Mutating a nanobody against a Hyphomicrobiales DNA primase

The starting design is a 123-residue nanobody that sits against strands and loops of a DNA primase from Hyphomicrobiales. The target sequence may be just one domain of that enzyme. All complexes here are computer models, and the binding outcomes drawn from them are predicted rather than measured.

Target: MKRRRINFERVASAALAAAPSIVSRWLPDGRREGVEWVARNPKRGDRRHGSLKINLSTGKWADFATGDGGRDLVALAAFLFDLKQPEAAEKVAGMLGVMAYDD

Starting design: EVQLVESGGGLVQPGGSLTLSCAASGFTFSDNWMAWYRQAPGKKRELVAYIDDDGDTDYMDSVKGRFTISRDNAKNSVYLQMNSLRAEDTAVYYCAKSNGDSSSYTFSSYAYWGQGTLVTVSS

In silico complex, binder last:
């Protein structure tokens, strides 16, 4: 069966609505600092404090020490769990109980 | 074909200024996040600054207040204004674009890099 079109915006929007719960689950060693979740990047060997920053209001995230970043929490899932973007969207949608596909 | 061509590097004294430019082609420039990376000899490449498709920016901590990223969508160009340069800013600077053309995802790592432009800060 041909793969249907993924609604990335719907999945990202649903993830953003639950952002504090999601980031605390994915990055439990982090902490909230204002509008950001600040955590050690689990893909780094360097244990300096919080290089990975996630904006809980927008879902944008970056680690300036490694040069990685993304627009939303679907991209963050892809980064953290070594998934391709469509796979990350499906996994996040399943976790949230939302429909990943249009139709 | 995606092309990113950096220019504007050179030798400058500490405290000096330099403007880097990146001319882009082969993709829809206005839909993409753009970034500057740098790599000093023997060090890992690091993200210096990015500018998203709405014009919002962010910077690594050590360059905040000294560097300004900007874009000109009419000229398909991105710029890095570097002021108050320090020896630690010596590196090859690379222009990069976000991964893919889809507006649903901007980057988890940049897929395309320019050839780089060397900035040397030395007295």
């Amino acid at each position: 069966m041909k793969r249907r079109r993924i609604n990335f915006e719907r999945v990202a929007s649903a993830a953003l609505a639950a952002a504090p719960s999601i980031v605390s689950r994915w990055l439990p060693d982090g902490r909230r600092e204002g509008v950001e979740w600040v955590a050690r990047n689990p893909k780094r060997g360097d244990r300096r404090h919080g290089s990975l920053k996630i904006n809980l209001s927008t879902g944008k995230w970056a680690d300036f020490a490694t040069g990685d970043g993304g627009r939303d929490l679907v991209a963050l899932a892809a980064f953290l769990f070594d998934l391709k973007q469509p796979e990350a969207a499906e996994k996040v949608a399943g976790m949230l109980g939302v429909m990943a596909y249009d139709d | 074909e995606v092309q990113l061509v950096e220019s504007g590097g050179g030798l400058v004294q500490p405290g000096g200024s330099l403007t880097l430019s990146c001319a882009a082609s082969g993709f829809t420039f206005s839909d993409n996040w753009m970034a500057w990376y740098r790599q000093a000899p023997g060090k890992k490449r690091e993200l210096v600054a990015y500018i998203d498709d709405d014009g919002d920016t962010d910077y690594m901590d050590s360059v905040k207040g000294r560097f300004t990223i900007s874009r000109d969508n009419a000229k398909n160009s991105v710029y890095l204004q570097m002021n108050s340069l320090r020896a630690e800013d010596t590196a090859v600077y690379y222009c990069a674009k976000s991964n893919g053309d889809s507006s649903s995802y901007t980057f988890s790592s940049y897929a395309y890099w320019g050839q780089g432009t060397l900035v040397t800060v030395s007295s």

Residues are numbered sequentially along each chain, without an antibody scheme, and all mutations are in the binder. From its framework, Y37 and L47 hydrogen-bond to the backbone of target G67 and F64, respectively. Binder Y50, D58 and M60 also gather around target F64. Among the binding loops, CDR1 rests W33 on target G70 and R71, while CDR2 forms salt bridges from D52 and D56 to target K60 and from D53 to target R71. In CDR3, Y105 meets target Q85 and F107 lies against target D68 and G69.

1. What does F107M do in CDR3? Prediction: Computed binding stays about level. The phenylalanine lies against target D68 and G69, whereas methionine keeps the G69 contact and adds a hydrogen bond between their backbones. The new bond may offset the lost packing. The starting design remains the parent sequence, the one on which the next mutations are made.

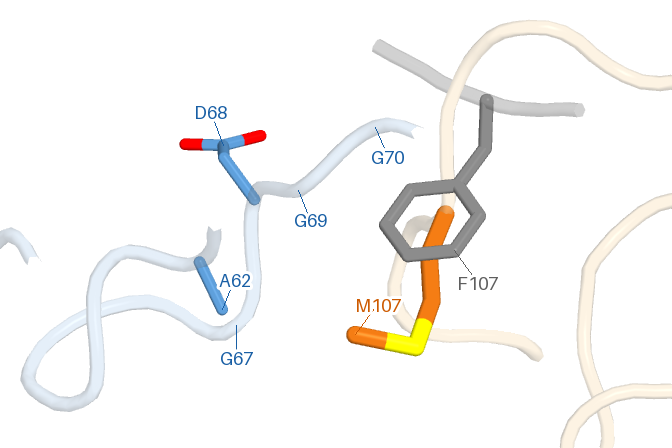
F107M near target D68 and G69, with the old side chain in gray, the new one in orange and target residues in blue. In every panel, a dashed line is a polar contact in that particular model; some don't hold up in repeat predictions, and the text doesn't count them.

2. How does the neighboring mutation S108F fare? Prediction: This design is far more likely to bind, by the model. Serine only grazes target D68, but phenylalanine covers target G69 and G70 and pairs its backbone with that of G69. Glycines have no side chain, so they plausibly offer a flat surface for the ring. Binder Y37 also gains a hydrogen bond to the backbone of target T66, and binder T106 and F107 reach target Q85 and W61, respectively. This becomes the parent sequence.

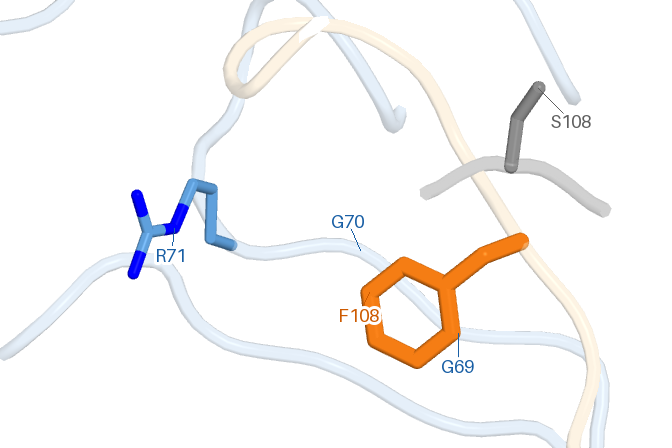
S108F beside target G69, G70 and R71.

3. What happens with Y50N in CDR2? Prediction: Computed binding goes down sharply. The tyrosine rests on target A62 and F64, a nonpolar patch that a short, polar asparagine probably cannot cover. The variant cannot be placed reliably, so its contacts are unknown. The parent sequence keeps Y50.

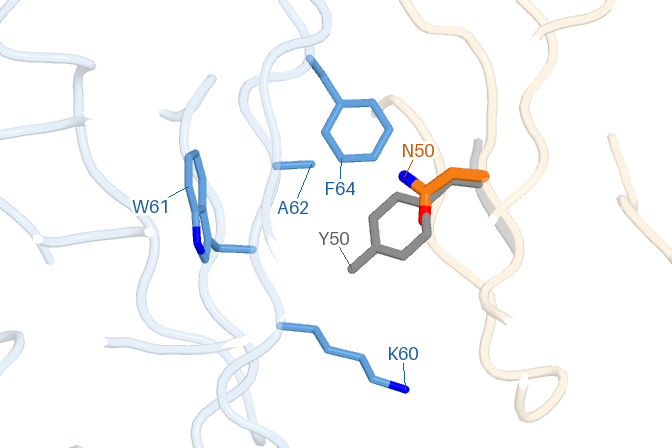
Y50N with target K60, W61, A62 and F64.

4. What comes of pairing D53S in CDR2 with F108I in CDR3? Prediction: By the model, the pair makes binding less likely. Serine gives up the salt bridge to target R71 and finds no lasting partner. Isoleucine retains the backbone bond and packing at target G69 but no longer covers G70. Either loss could be responsible, and neither mutation is kept.

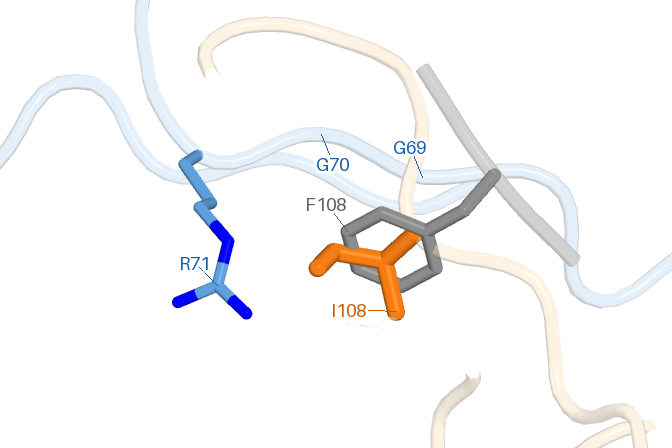
F108I next to target G69, G70 and R71.

5. How do S103G and T106I act together in CDR3? Prediction: Computed binding goes down. Binder residue 103, previously unengaged, bonds through its backbone to target R71. Binder residue 106 leaves target Q85 for G69, G70 and R71, with a backbone bond to G69. Other CDR3 contacts form too, but binder Y37 loses its bond to target T66, and binder L47 comes off target G67. The loop's gains may therefore come at the framework's expense. The parent sequence stands.

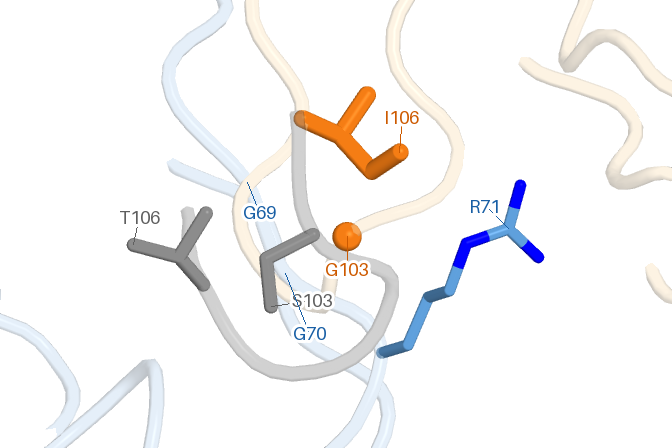
T106I and S103G near target G69, G70 and R71, with the old binder laid onto the new pose.

6. What if CDR2 takes Y50F and D52Y? Prediction: The design is much less likely to bind, by the model. Without its hydroxyl, binder residue 50 still touches target A62 but not F64. The new tyrosine lies against target K60 yet lacks the charge for aspartate's salt bridge. Hydrogen bonds to target K53, F64 and T66 also disappear, suggesting a wider loosening that cannot be assigned to either mutation alone. Both are dropped.

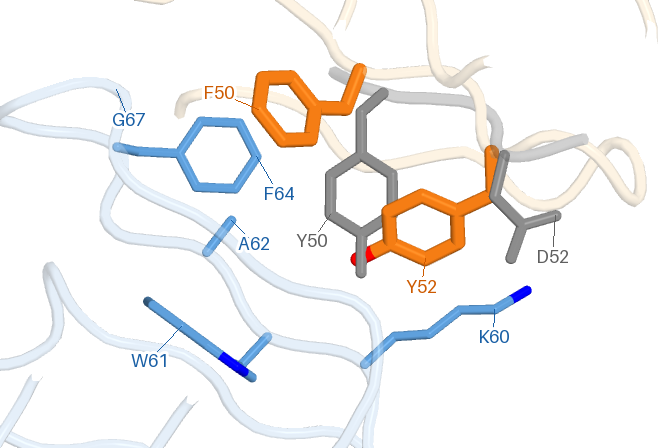
Y50F and D52Y facing target K60, A62 and F64.

7. Where do S103G, Y105W and T106I lead? Prediction: Computed binding falls. Binder Y105 only brushes target Q85, whereas tryptophan settles on the helix residues A75 and A78 of the target. However, isoleucine trades threonine's packing on target Q85 for glancing contacts, and the new glycine holds nothing steadily. Binder F107 loses target W61 and A78, so the tryptophan may be displacing its neighbor. The parent sequence is unchanged.

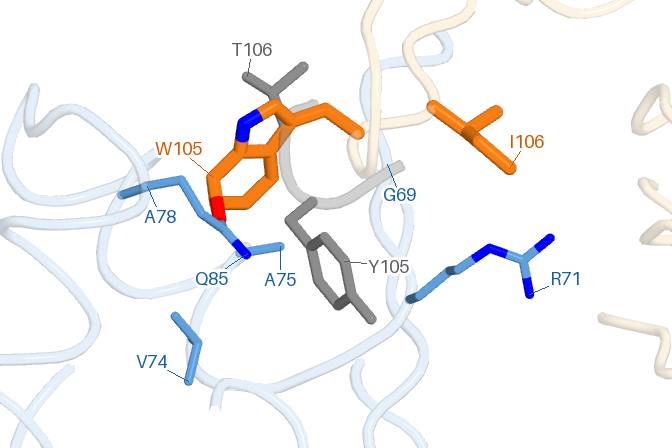
T106I and Y105W near target G69, A75, A78 and Q85, with the old binder overlaid on the new pose.

8. What is the effect of D52S, S104G and F107Q? Prediction: Computed binding goes up. Binder S52 stays against target K60 without the former salt bridge, and binder D56 now packs against that lysine too. Binder residue 104 swaps a faint touch on target Q85 for one on R71. The glutamine keeps phenylalanine's contacts with target W61 and F79 but lets go of A78. These contacts do not readily explain the gain. All three mutations enter the parent sequence.

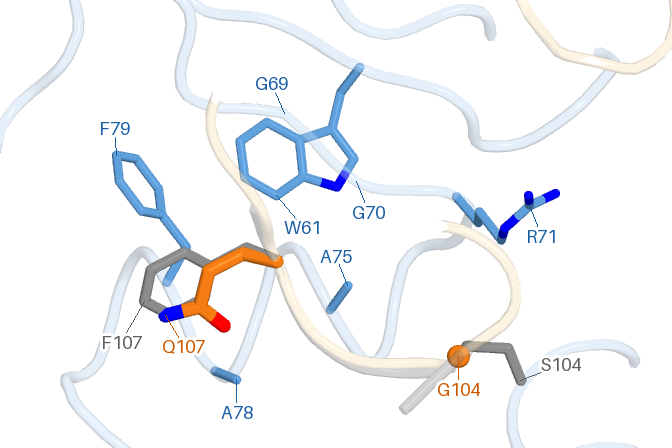
F107Q and S104G among target W61, R71, A78 and F79.

9. How does a design with D31N, Y50E and Y105H compare? Prediction: The model finds it far less likely to bind. In the parent sequence, D31 hardly reaches target R71, Y50 covers target A62 and F64, and Y105 contacts target F8, A12, D72 and Q85. No dependable placement emerges for the variant. Putting a charge against the nonpolar patch is a plausible cause, given the result for Y50N, though the other mutations may contribute. None is retained.

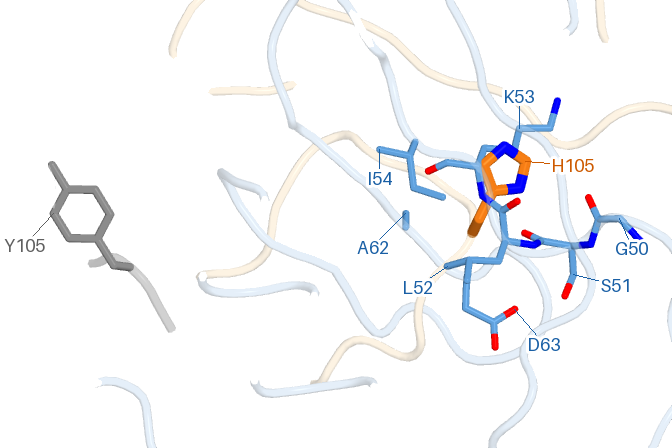
Y105H with target K53, A62 and D63, the variant laid onto the earlier design's pose.

10. What follows from G104S, Y105F and F108S? Prediction: There is a large drop in computed binding. Binder residue 108 releases target G69 and G70, the nanobody shifts, and its F105 takes over the backbone bond to target G69. Binder residue 104 still makes only light contacts. Although new bonds form to target G67 and R71, binder L47 loses its bond to target F64, while binder Y50 and S52 come off target A62 and K60. The parent sequence stays as it is.

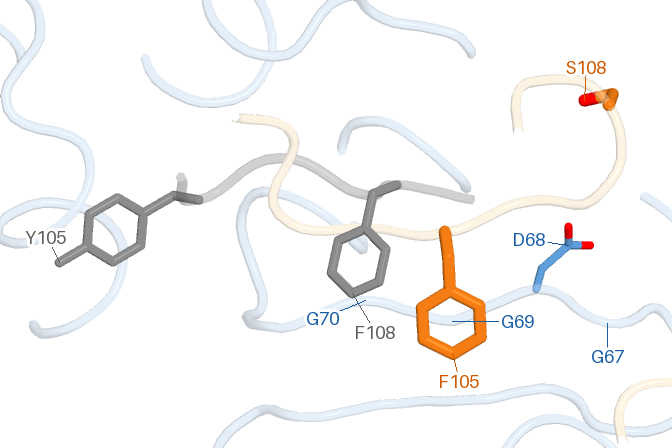
Y105F and F108S along target G67 to G70, with the old binder superposed on the new pose.

11. What does F108S do alone? Prediction: Computed binding again goes down steeply. The ring that covers target G69 and G70 is removed, and the model cannot settle on a position for the nanobody. This mirrors design 2 and suggests that the ring helps anchor CDR3 even after its neighbors have changed. Binder F108 stays.

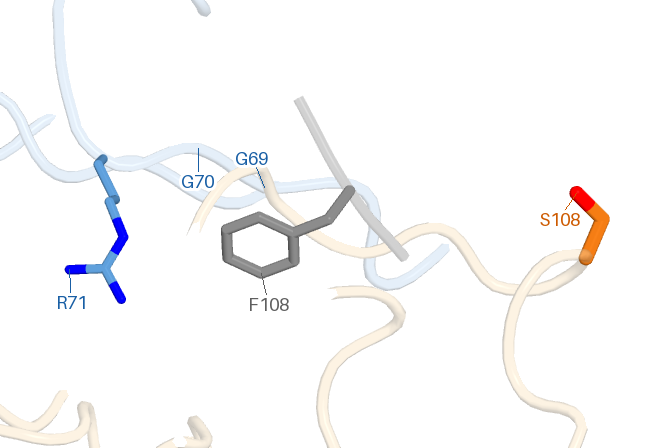
F108S by target G69, G70 and R71, the variant placed on the earlier design's pose.

12. And S52T in CDR2? Prediction: Binding becomes less likely, by the model. Serine and threonine both sit against target K60, so the contacts leave the difference unexplained. Threonine's extra methyl group may fit awkwardly here. The parent sequence keeps S52.

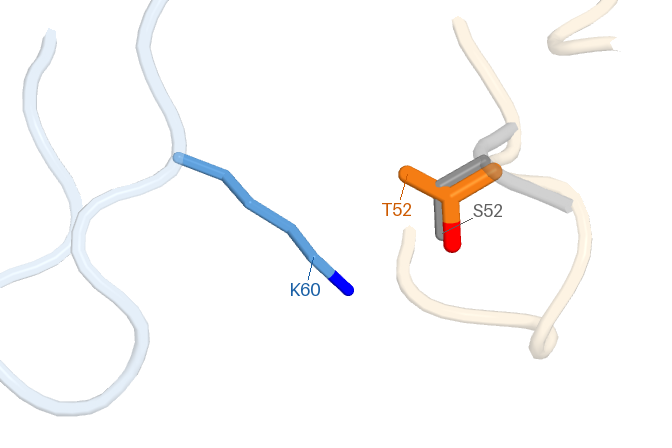
S52T beside target K60.

13. What happens when CDR2 carries Y50W, D54Q and D56W? Prediction: Computed binding drops a long way. Binder D54 and D56 each form a salt bridge with target K60 in the parent sequence, which their neutral replacements cannot do. Tryptophan may also be too bulky where binder Y50 meets target A62 and F64. These remain inferences, since the variant has no trustworthy pose. The mutations are set aside.

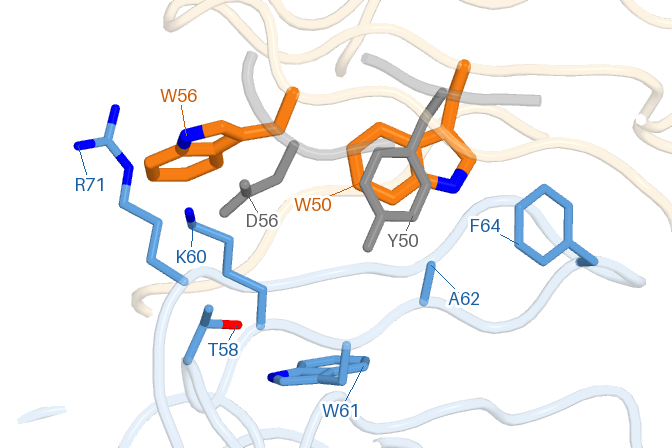
Y50W and D56W near target K60, A62 and F64.

14. How do S52A, Y105W and F108S combine? Prediction: By the model, the result is much less likely to bind. Alanine preserves the contact with target K60, but binder residue 108 disengages and the pose moves. Binder W105 takes its place on target G69 and G70, backbone bond included, while binder Q107 loses target W61. As in design 10, a ring supplied from elsewhere in the loop seems a poor substitute for binder F108. The parent sequence carries on.

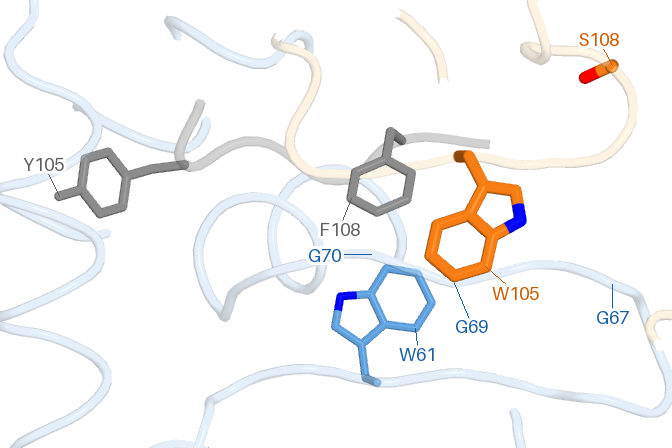
Y105W and F108S with target W61, G67, G69 and G70, the old binder laid onto the new pose.

15. What do G100F and S103G do in CDR3? Prediction: The design is more likely to bind, by the model. Binder G100 has no stable partner, whereas phenylalanine lies against target R71, whose flat, charged tip can suit an aromatic ring. Binder residue 103 moves from skimming target R71 to skimming A78 and Q85. Binder Y105 leaves target F8 and Q85 and now sits among W61, A75, A78 and F79. Binder T106 gains the backbone bond to target G69, with binder F108 bonding to target G67. The new ring and a more flexible loop may both contribute, and both mutations join the parent sequence.

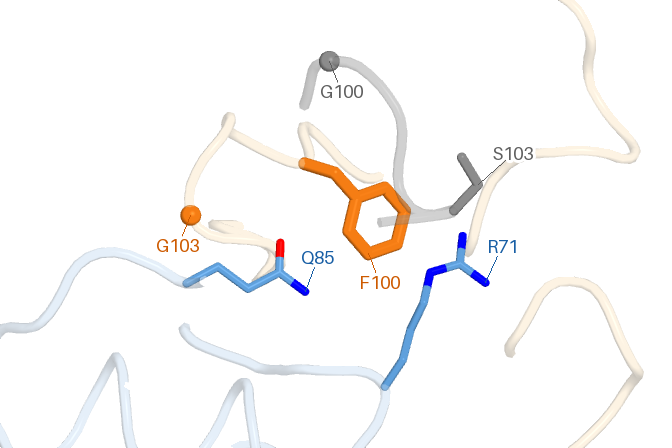
S103G and G100F near target R71 and Q85, with the old binder overlaid on the new pose.

16. What about S102G, Y105W and T106I? Prediction: Computed binding goes down. The glycine loses serine's slight contact with target Q85. Tryptophan merely grazes target A75, where tyrosine also engages W61, A78 and F79, and isoleucine lacks threonine's backbone bond to target G69. Binder F108 also stops packing against target G67. The larger side chains may keep the loop from seating closely. None of these mutations is carried forward.

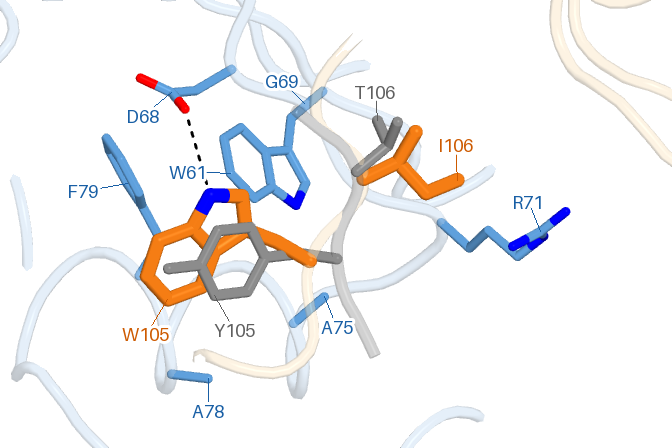
Y105W and T106I among target W61, G69, A75, A78 and F79.

17. How does S52D fare alongside F108S? Prediction: The model makes this design far less likely to bind. Aspartate restores a salt bridge to target K60, although binder D56 stops packing there. Serine replaces phenylalanine's packing and backbone bond at target G67 with hydrogen bonds to target T66 and D68. These polar contacts apparently cannot make up for the ring, and the parent sequence is retained.

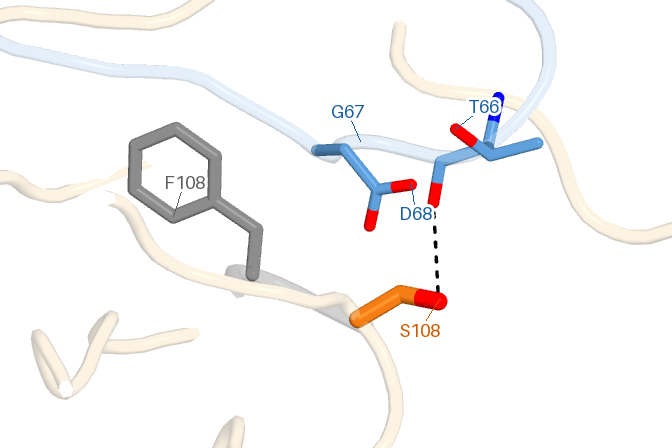
F108S beside target T66, G67 and D68.

The best overall is design 15, which carries D52S, G100F, S103G, S104G, F107Q and S108F. By the model it is far more likely to bind than the starting design, and its interface is predicted with confidence.

Final design: EVQLVESGGGLVQPGGSLTLSCAASGFTFSDNWMAWYRQAPGKKRELVAYISDDGDTDYMDSVKGRFTISRDNAKNSVYLQMNSLRAEDTAVYYCAKSNFDSGGYTQFSYAYWGQGTLVTVSS

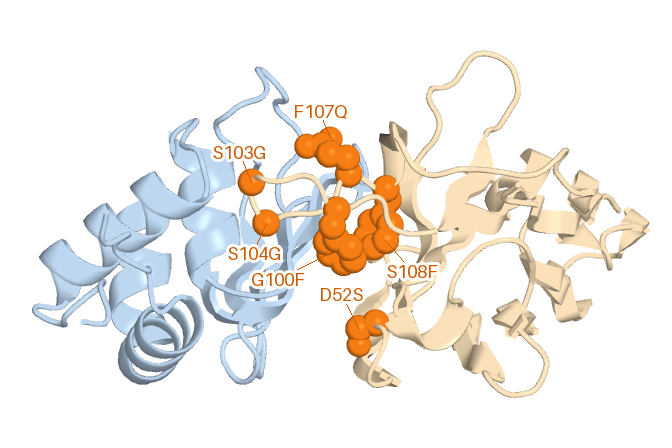
The whole final complex, with the target in pale blue, the binder in pale orange and the side chains that differ from the start as orange spheres.

What does this target want from a binder? The predictions most clearly favor phenylalanine at binder position 108, against the target's glycine-rich stretch from G67 to G70, and tyrosine at binder position 50, over target A62 and F64. Single mutations support both, as well as serine over threonine at binder position 52.

Evidence from combined mutations is less direct. It favors aspartates at binder positions 53, 54 and 56 facing target R71 and K60, a ring at binder position 100 against target R71, and tyrosine at binder position 105 on the target's nonpolar patch of W61, A75, A78 and F79. The favored CDR3 also has glycines at 103 and 104, threonine at 106 and glutamine at 107.

The predictions argue against shrinking binder F108 or replacing Y50, and every design containing Y105W or T106I does worse, though neither appears alone. They also disfavor designs that gain CDR3 contacts while loosening the framework's hold on target F64 and G67.